A methionine near the end of a helix, one turn beyond a lysine and an isoleucine, marked the binding site on this bacterial nitrite reductase (NAD(P)H) subunit. No binder described here was made or assayed, and all structures and binding effects were computed.

Target sequence: MVGHRFIEELIDKAAPEQFAVTVFCEEPRVAYDRVHLSAYFSHHTAEELSLVREGYYEKHQVNLLLGERAITLNREEKLIHSNTGRAVHYDTLILATGSYPWIPPIAGAEGSDCFVYRTIRTIEDLNAIEACARRSKRGAVIGGGLLGLEAAGALKNLGIETHVIEFAPVLMAEQLDTQGGEQLRRKIEQMGVQVHTGKNTRQIVHHAKGGKTLEFADGSALDVDFIVFSTGIRPQDKLTQQCGLALGQRGGVAINDRCQTSDAAICAIGECAA

Starting minibinder, 66 residues: MKYNFNDNVQVYLIRFDGPTTYLVVAVYYDDDGRHVHIYEYKDDDDDDDEIIVSIGGTPYTVRRRR

Here is the predicted structure of the unmutated complex.
Amino acid sequence: MVGHRFIEELIDKAAPEQFAVTVFCEEPRVAYDRVHLSAYFSHHTAEELSLVREGYYEKHQVNLLLGERAITLNREEKLIHSNTGRAVHYDTLILATGSYPWIPPIAGAEGSDCFVYRTIRTIEDLNAIEACARRSKRGAVIGGGLLGLEAAGALKNLGIETHVIEFAPVLMAEQLDTQGGEQLRRKIEQMGVQVHTGKNTRQIVHHAKGGKTLEFADGSALDVDFIVFSTGIRPQDKLTQQCGLALGQRGGVAINDRCQTSDAAICAIGECAA
Amino acid sequence: MKYNFNDNVQVYLIRFDGPTTYLVVAVYYDDDGRHVHIYEYKDDDDDDDEIIVSIGGTPYTVRRRR
């Protein structure tokens, strides 16, 4: 998403002959607009939900390398190596590697029918959630931020008894105070979602016949059929660590106010940057 | 989605209760302090990706990404 927008702006502002542009895209398909969980449940196909313009890159002579993940960056030789063995030389490199979901260390979190809903997601991720939801009656979303509430709304719209579990005392705690959080909670509950704030999930117990129990630190519990995590993200900075670029205090590649990393030939944009 | 208009006005869109329905969370400051305004917005505009959020009589345009 962020990388595609950078390409669009570059093409708008510069003649194509000024740059030879190569894009590594780990996905086997061209980048497309964010697929929202609620829209996906309504339509059921990636093609109906995507506005990816595969012809756009070809039209503008961008060398698009689909299904290729950059794994090694050699700053001395200015080379990128992909997982397929391809090596590409660069004069200027833009890191737009995004983020990955962060799940708190909860016993049982890696069990069956535990999913992640994040800003950047694959069709396979959405298919897994949908398939599980269709055979279920009750679901929990762990995380009461923007994406968590979006996931809860989608599950509720499928007819799932939907529970939102938030560690903080209010929903959207990074944006709202207590009064604002109470207003939001009342609105979400009026729309048919059960809200559990101030709940620290200690453990997830998986039952042999199916179903799960969320056990909270206060001794209370909740039974559900499946769980969706939306508890946060971490910058995807694996290449940064591998090649020795400076990192921010909580991860991510350190950049200045012009998006330049500690290497003058390398910039970073989007969620991978600190 | 988050939209910043200035230091005193932030708007968050949450797709909720369907693919074309949004829960709008507007956070703004005025002389009386911090305010939160929460309402439902149903998007039925085909090609105009703009949502107008009125705060204290002042319109703010939020452009949806496709």
């Amino acid at each position: 998403m962020v990388g595609h927008r950078f390409i669009e702006e570059l093409i708008d502002k510069a003649a194509p002959e000024q740059f030879a542009v190569t894009v590594f895209c780990e996905e086997p398909r061209v980048a497309y607009d964010r697929v929202h969980l609620s829209a996906y449940f309504s339509h059921h196909t990636a093609e109906e939900l995507s506005l990816v313009r595969e012809g756009y890159y070809e039209k503008h002579q961008v060398n698009l390398l689909l299904g290729e993940r950059a794994i090694t960056l050699n700053r001395e030789e200015k080379l990128i190596h992909s997982n397929t063995g391809r090596a590409v030389h660069y004069d200027t490199l833009i890191l737009a590697t995004g983020s990955y979901p962060w799940i708190p260390p909860i016993a049982g979190a890696e069990g069956s029918d535990c999913f992640v809903y994040r800003t950047i997601r694959t069709i396979e991720d959405l298919n897994a959630i949908e398939a599980c939801a269709r055979r279920s009656k009750r679901g929990a979303v762990i995380g009461g931020g923007l994406l968590g509430l979006e996931a809860a709304g989608a599950l509720k719209n499928l007819g799932i008894e939907t529970h939102v579990i938030e560690f903080a005392p209010v929903l959207m705690a990074e944006q709202l105070d207590t009064q604002g959080g109470e207003q939001l909670r009342r609105k979400i509950e009026q729309m048919g979602v059960q809200v559990h704030t101030g709940k620290n999930t200690r453990q997830i117990v998986h039952h042999a016949k199916g179903g799960k129990t969320l056990e909270f630190a206060d001794g209370s519990a909740l039974d559900v059929d499946f769980i969706v995590f939306s508890t946060g993200i971490r910058p995807q900075d694996k290449l940064t660590q591998q090649c020795g670029l400076a990192l921010g205090q909580r991860g991510g590649v350190a950049i200045n106010d012009r998006c330049q990393t500690s290497d003058a030939a390398i910039c970073a944009i989007g969620e991978c940057a600190a | 989605m988050k939209y910043n208009f200035n230091d005193n006005v932030q708007v968050y869109l949450i797709r909720f209760d369907g693919p074309t329905t949004y829960l709008v969370v507007a956070v703004y400051y005025d002389d009386d302090g911090r305010h939160v305004h929460i309402y439902e917005y149903k998007d039925d505009d085909d090609d105009d990706d703009e949502i107008i959020v009125s705060i204290g009589g002042t319109p703010y345009t939020v452009r949806r990404r496709r």

That methionine, Met191, shared its helix with Gly180, Gln183, Leu184, Lys187 and Ile188. A second target helix carried Leu146, Leu149, Glu150, Gly153 and Asn157, and a loop supplied Met172, Gln175, Leu176 and Asp177. The binder laid a β-sheet across this surface, with Tyr12, Ile14, Arg15 and Phe16 on strand 2, Leu23 and Val25 on strand 3, and Arg34, Val36, Ile38 and Glu40 on strand 4. Each mutant was built on, and compared with, the current lead, initially the starting design.

The first mutant, L23I, was predicted to be neutral. On strand 3, leucine had rested against the target's Lys187, whereas isoleucine leaned on Met191, and the binder's Glu40 lost its packing against both. Either aliphatic side chain apparently suited this stretch of helix. The lead did not change.

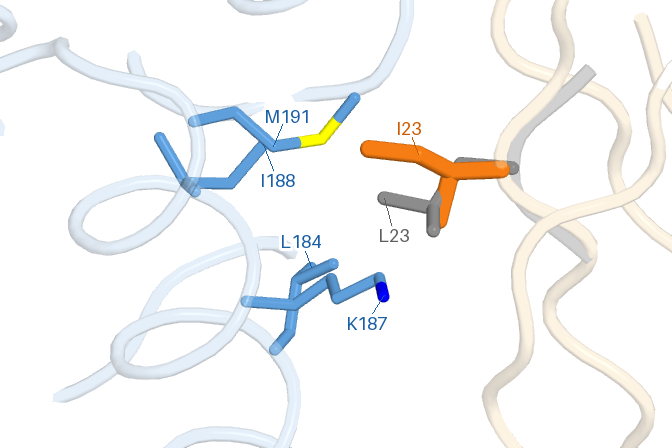
L23I beside the target's Leu184, Lys187, Ile188 and Met191, with the old side chain gray, the new one orange and target residues blue. Here and below, any dashes link polar atoms that lie close in one sampled model; the text counts only contacts that most of the models share.

With I14L+L23Y, the modelled interface deteriorated sharply. The binder's Ile14 had nestled against the target's Leu146, Leu149 and Glu150, and Leu23 against Lys187, but the mutant could not be placed reliably. Altered branching at position 14 or a bulky ring at 23 might have spoiled the fit, though neither was isolated. Both swaps were dropped.

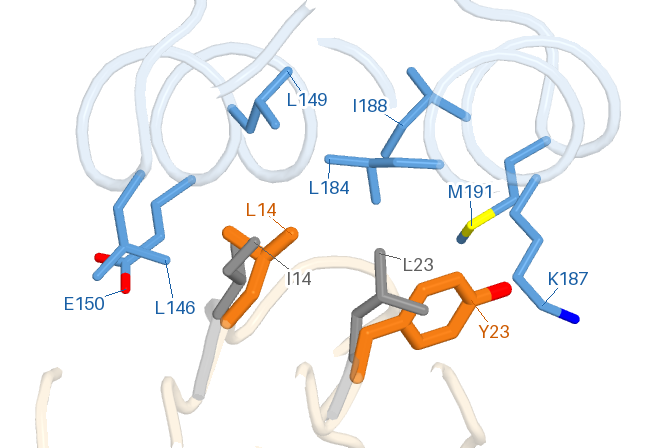
I14L+L23Y with the target's Leu146, Leu149, Glu150, Lys187 and Met191.

R15M+F16M was predicted to be harmless. The binder's Arg15 had hydrogen-bonded to the target's His36 and touched Glu150, while Met15 simply lay against His36 and Ala39. Phe16 had covered a hydrophobic patch of Leu149, Gly153, Ile188, Met191 and Val193; Met16 retained only Gly153 and Met191 but added a backbone hydrogen bond to Asn157. The binder's Asp17 lost its salt bridge to Lys156, and Gly18 gained a backbone bond to Ser38. Gains perhaps offset losses, and the lead stood.

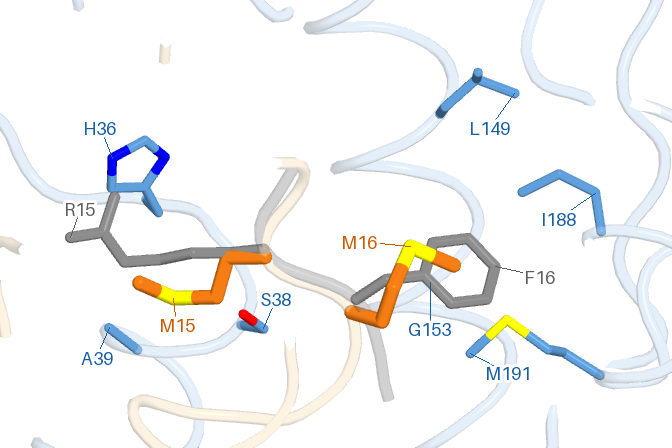
R15M+F16M near the target's His36, Ala39, Gly153, Ile188 and Met191.

P19G+R65I left predicted binding about the same. Both swaps were in binder loops. Pro19 had touched the target's Ala39, whereas glycine only grazed Ser38, and Ile65 brushed His36 where arginine had made no lasting contact. Elsewhere, the binder's Leu23 reached Met191 and Asp17 lost its salt bridge. The pair was not kept.

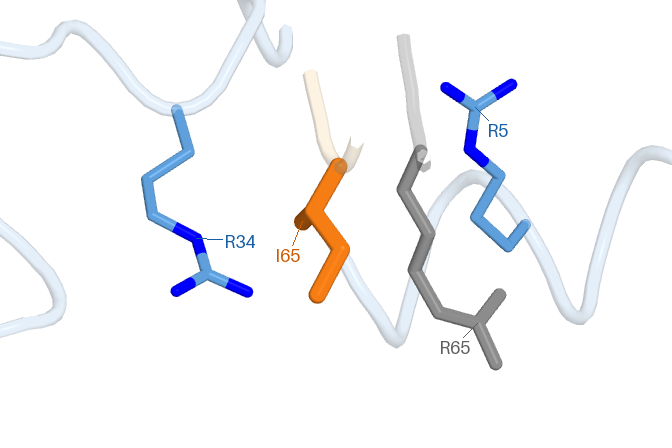
R65I in the binder, with the target's Arg5 and Arg34.

R15Y+F16L was predicted to bind worse. The arginine's bond to the target's His36 and the phenylalanine's broad hydrophobic contact gave way to an uncertain pose, so no new contacts could be trusted. Since methionines had been tolerated at both positions, the shape of tyrosine or leucine was a likelier cause than the mere loss of the original residues. The starting design remained the lead.

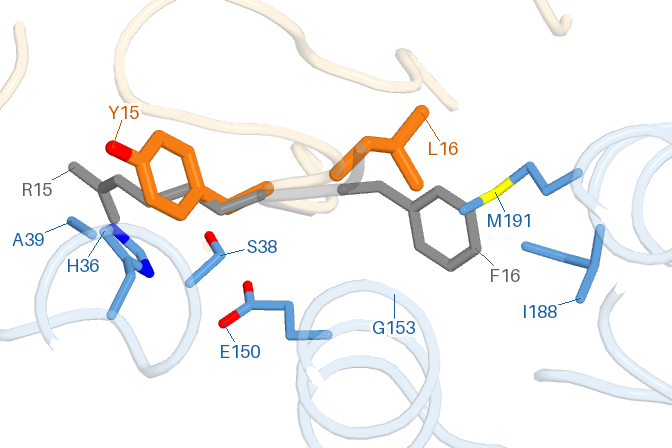
R15Y+F16L with the target's His36, Glu150, Gly153, Ile188 and Met191.

For R34Q, the modelled interface improved. On strand 4, arginine had hydrogen-bonded to the backbone of the target's Gln175. Glutamine preserved that bond, added one to the backbone of Asp177, and settled against Leu176 and Asp177. A shorter amide, able both to donate and to accept hydrogen bonds, plausibly matched the loop's exposed backbone better. Although the binder's Phe16 slipped off Leu149 and Asp17 off Met191, this mutant became the current lead.

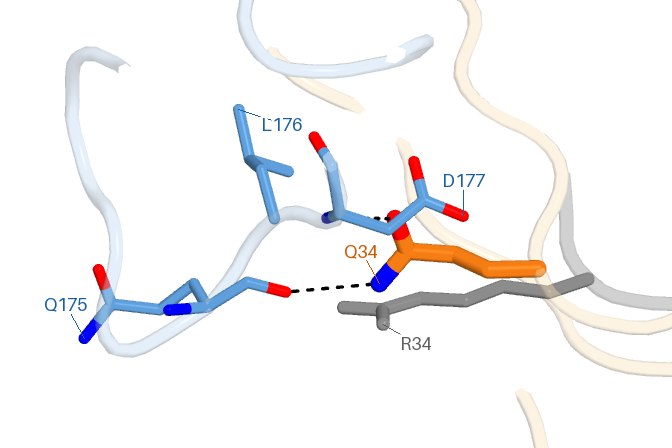
R34Q against the target's Gln175, Leu176 and Asp177.

R15P+D43A was predicted to be beneficial. In the current lead, Arg15 only skimmed the target's Ser38 and Glu150, whereas proline sat against His36 and Glu150. The binder's Phe16 regained Leu149, and Asp17 met Lys156 and formed a backbone-to-backbone hydrogen bond with Gly153. Proline may have steadied the end of strand 2. Position 43, on strand 4, had no regular target contact either way, but a contribution from alanine could not be excluded. Both swaps were carried forward.

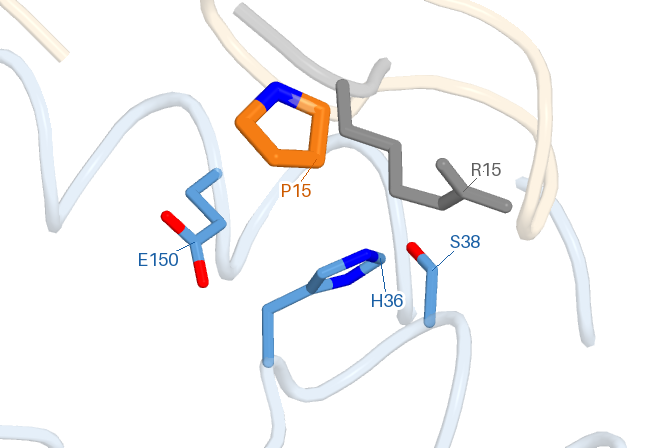
R15P beside the target's His36, Ser38 and Glu150.

Y3F+P19G was predicted to bind better. Position 3, on strand 1, stayed clear of the target, and glycine gave up Pro19's faint contacts with the target's His36, Ser38, Ala39 and Ser42. The binder gained backbone hydrogen bonds from Gly18 to Asn157 and from Ile38 to Gln183, and Leu23 reached Met191. Meanwhile Ile14 left Glu150, Pro15 left His36 and Phe16 left Leu149. A more flexible loop might have let the sheet resettle, but P19G had brought no gain with R65I on the starting design, so the credit stayed with the pair. This became the current lead.

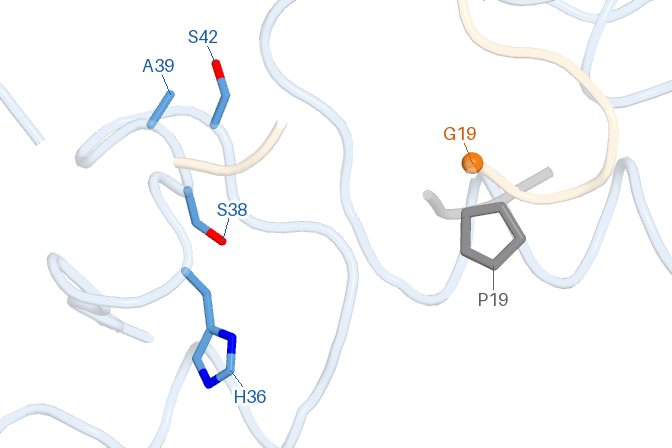
P19G with the target's His36, Ser38, Ala39 and Ser42.

I55V+R65E was predicted to be neutral. Position 55, on strand 5, lay away from the interface. Unlike the arginine, Glu65 touched and hydrogen-bonded to the target's His36, while the binder's Ile14 lost Leu146. The new peripheral bond brought no net advantage, and neither swap was retained.

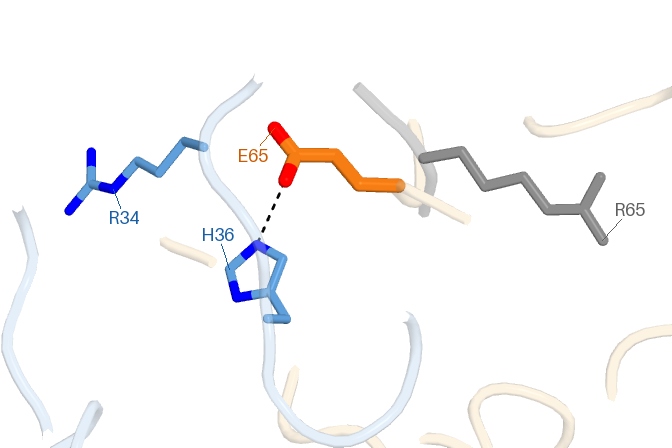
R65E near the target's Arg34 and His36, with the old binder laid onto the new pose.

V36T+R65E made little difference to the modelled interface. Threonine kept the binder valine's contact with the target's Gly180 and its backbone bond to Gln183, but lost Leu176. The binder's Glu40 left Met191, and this time Glu65 found no consistent partner, suggesting that its bond to His36 was fragile. The lead was unchanged.

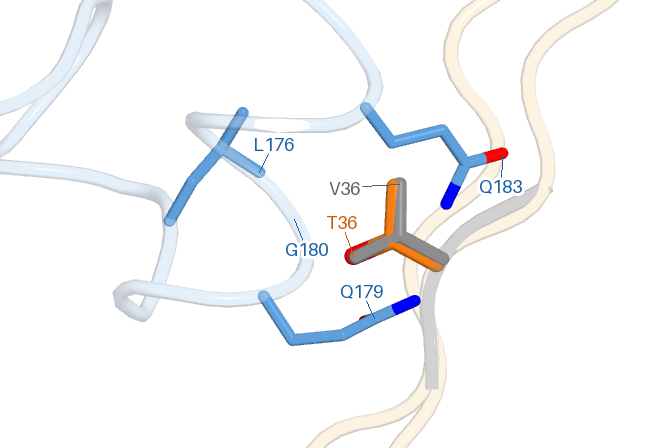
V36T with the target's Leu176, Gln179, Gly180 and Gln183.

Y12F+E40K was predicted to be harmless. Phenylalanine occupied the tyrosine's place against the target's Leu146, Met172 and Gln175, so the hydroxyl seemed dispensable. Lys40 touched Met191 as glutamate had, probably through its aliphatic stem. The current lead already lacked the original salt bridge from Glu40 to the target's Lys187, which may explain why reversing the charge was tolerated. The pair was not adopted.

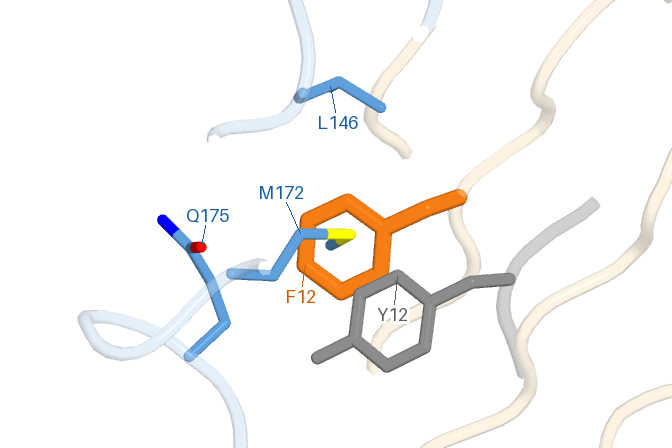
Y12F against the target's Leu146, Met172 and Gln175.

On its own, V36T was predicted to be neutral. Threonine again lost the target's Leu176 while holding Gly180 and the backbone bond to Gln183. Its valine-like branching presumably preserved the strand's shape despite the added hydroxyl. Valine stayed.

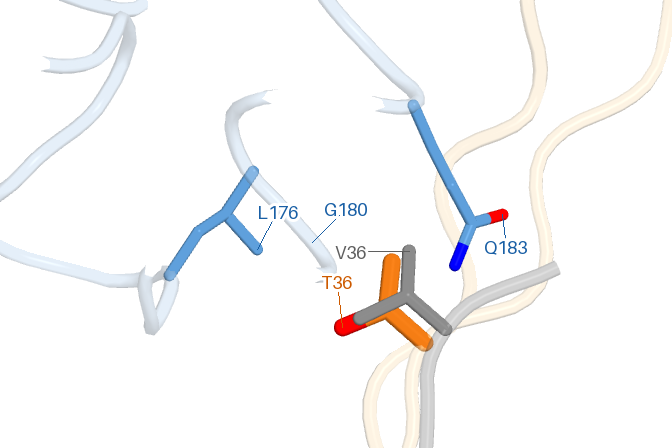
V36T beside the target's Leu176, Gly180 and Gln183.

I14W+V25W was predicted to be strongly deleterious. The binder's Ile14 had sat on the target's Leu146 and Leu149; tryptophan hydrogen-bonded to the Leu149 backbone and spread across Glu150, Gly153, Ile188 and Met191. Trp25 reached Leu146, Met172 and Leu184, where valine had merely grazed Leu184. However, the binder's Phe16 lost Gly153 and Ile188, and Pro15 lost Glu150. The large rings seemed to displace existing packing, although the blame could not be divided between them. Both were rejected.

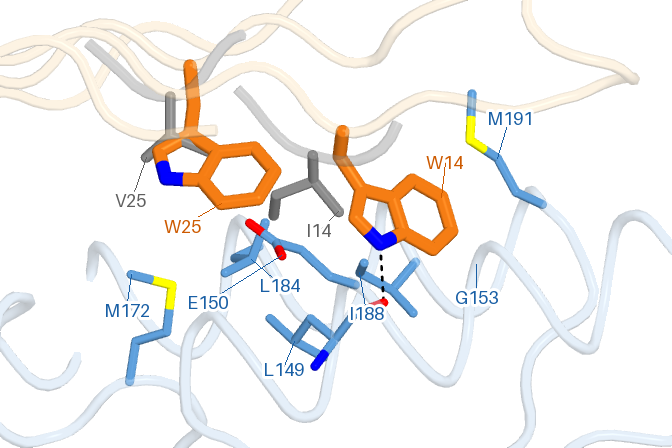
I14W+V25W among the target's Leu149, Gly153, Met172, Leu184, Ile188 and Met191.

With I52V+R65E, predicted binding held steady. Position 52, on strand 5, did not engage the target with either side chain, and Glu65 only brushed the target's Val35. The current lead was kept.

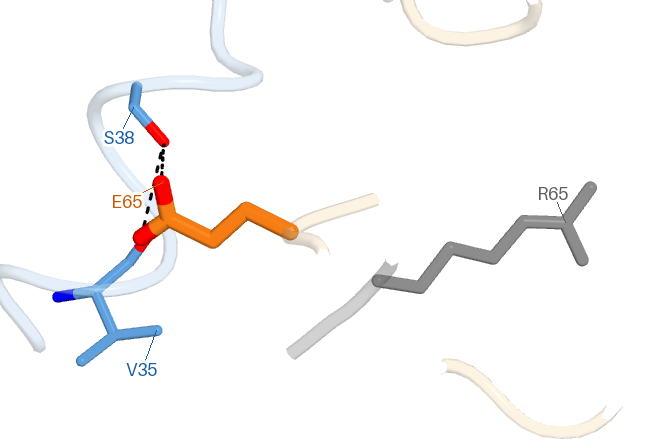
R65E near the target's Val35 and Ser38.

V9I was predicted to be neutral. Although on strand 2, this binder position made no sustained target contact before or after, so the extra carbon apparently had nothing to meet. It was not carried forward.

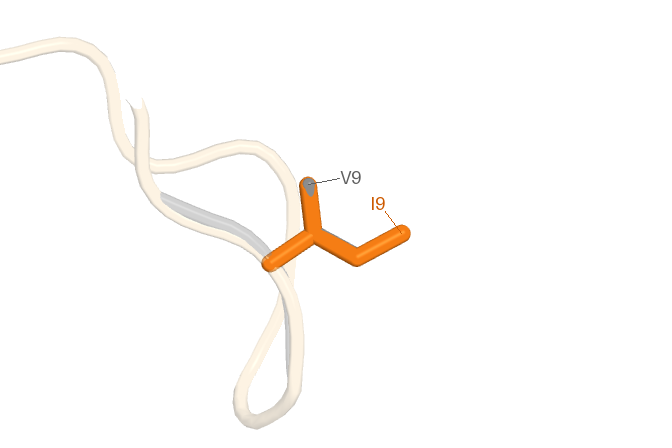
V9I, with the old binder laid onto the new pose and no target residue close enough to draw.

Y12H+I38L was predicted to be harmful. The smaller, more polar histidine kept the target's Met172 but lost the tyrosine's contacts with Leu146 and Gln175. Leu38 still lay against Gln183, Leu184 and Lys187, yet the backbone bonds to Gln183 from binder positions 36 and 38 both disappeared, and Val36 left Leu176. Restored salt bridges, from the binder's Asp17 to Lys156 and Glu40 to Lys187, did not compensate. Either swap could have been responsible, and neither was kept.

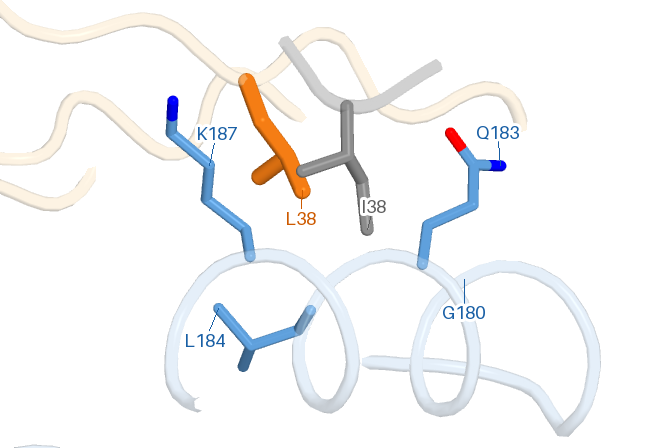
I38L with the target's Gly180, Gln183, Leu184 and Lys187.

The best design overall was therefore Y3F+R15P+P19G+R34Q+D43A. It was predicted to bind far better than the start, with a confidently modelled interface.

Final sequence: MKFNFNDNVQVYLIPFDGGTTYLVVAVYYDDDGQHVHIYEYKADDDDDDEIIVSIGGTPYTVRRRR

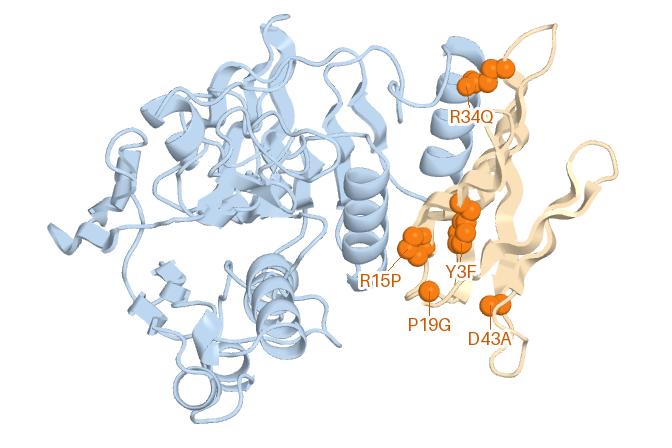
The final complex, with the target pale blue, the binder pale orange and side chains that differ from the start as orange spheres.

On this target, the predictions favored a sheet of mostly hydrophobic side chains secured by hydrogen bonds involving the backbone. Binder position 12 suited tyrosine or phenylalanine against the target's Leu146, Met172 and Gln175. Isoleucine at 14 covered Leu146 and Leu149, phenylalanine at 16 covered Gly153, Ile188 and Met191, and a medium aliphatic residue at 23 met the Met191 helix. Along strand 4, β-branched residues at 36 and 38 accompanied backbone bonds to Gln183. Glutamine at 34, bonded to the backbone of Gln175 and Asp177, was the only swap predicted to help in isolation. Proline at 15 and glycine at 19 were favored together with their partners, Ala43 and Phe3.

The predictions argued against crowding positions 14, 23 and 25 with large aromatics, and against the combinations I14L+L23Y, R15Y+F16L and Y12H+I38L, though every unfavorable result came from a pair of swaps. They offered little reward for salt bridges at the rim or for conservative changes away from the interface, and more for keeping the packing around the target's Met191 intact while satisfying its exposed loop backbone.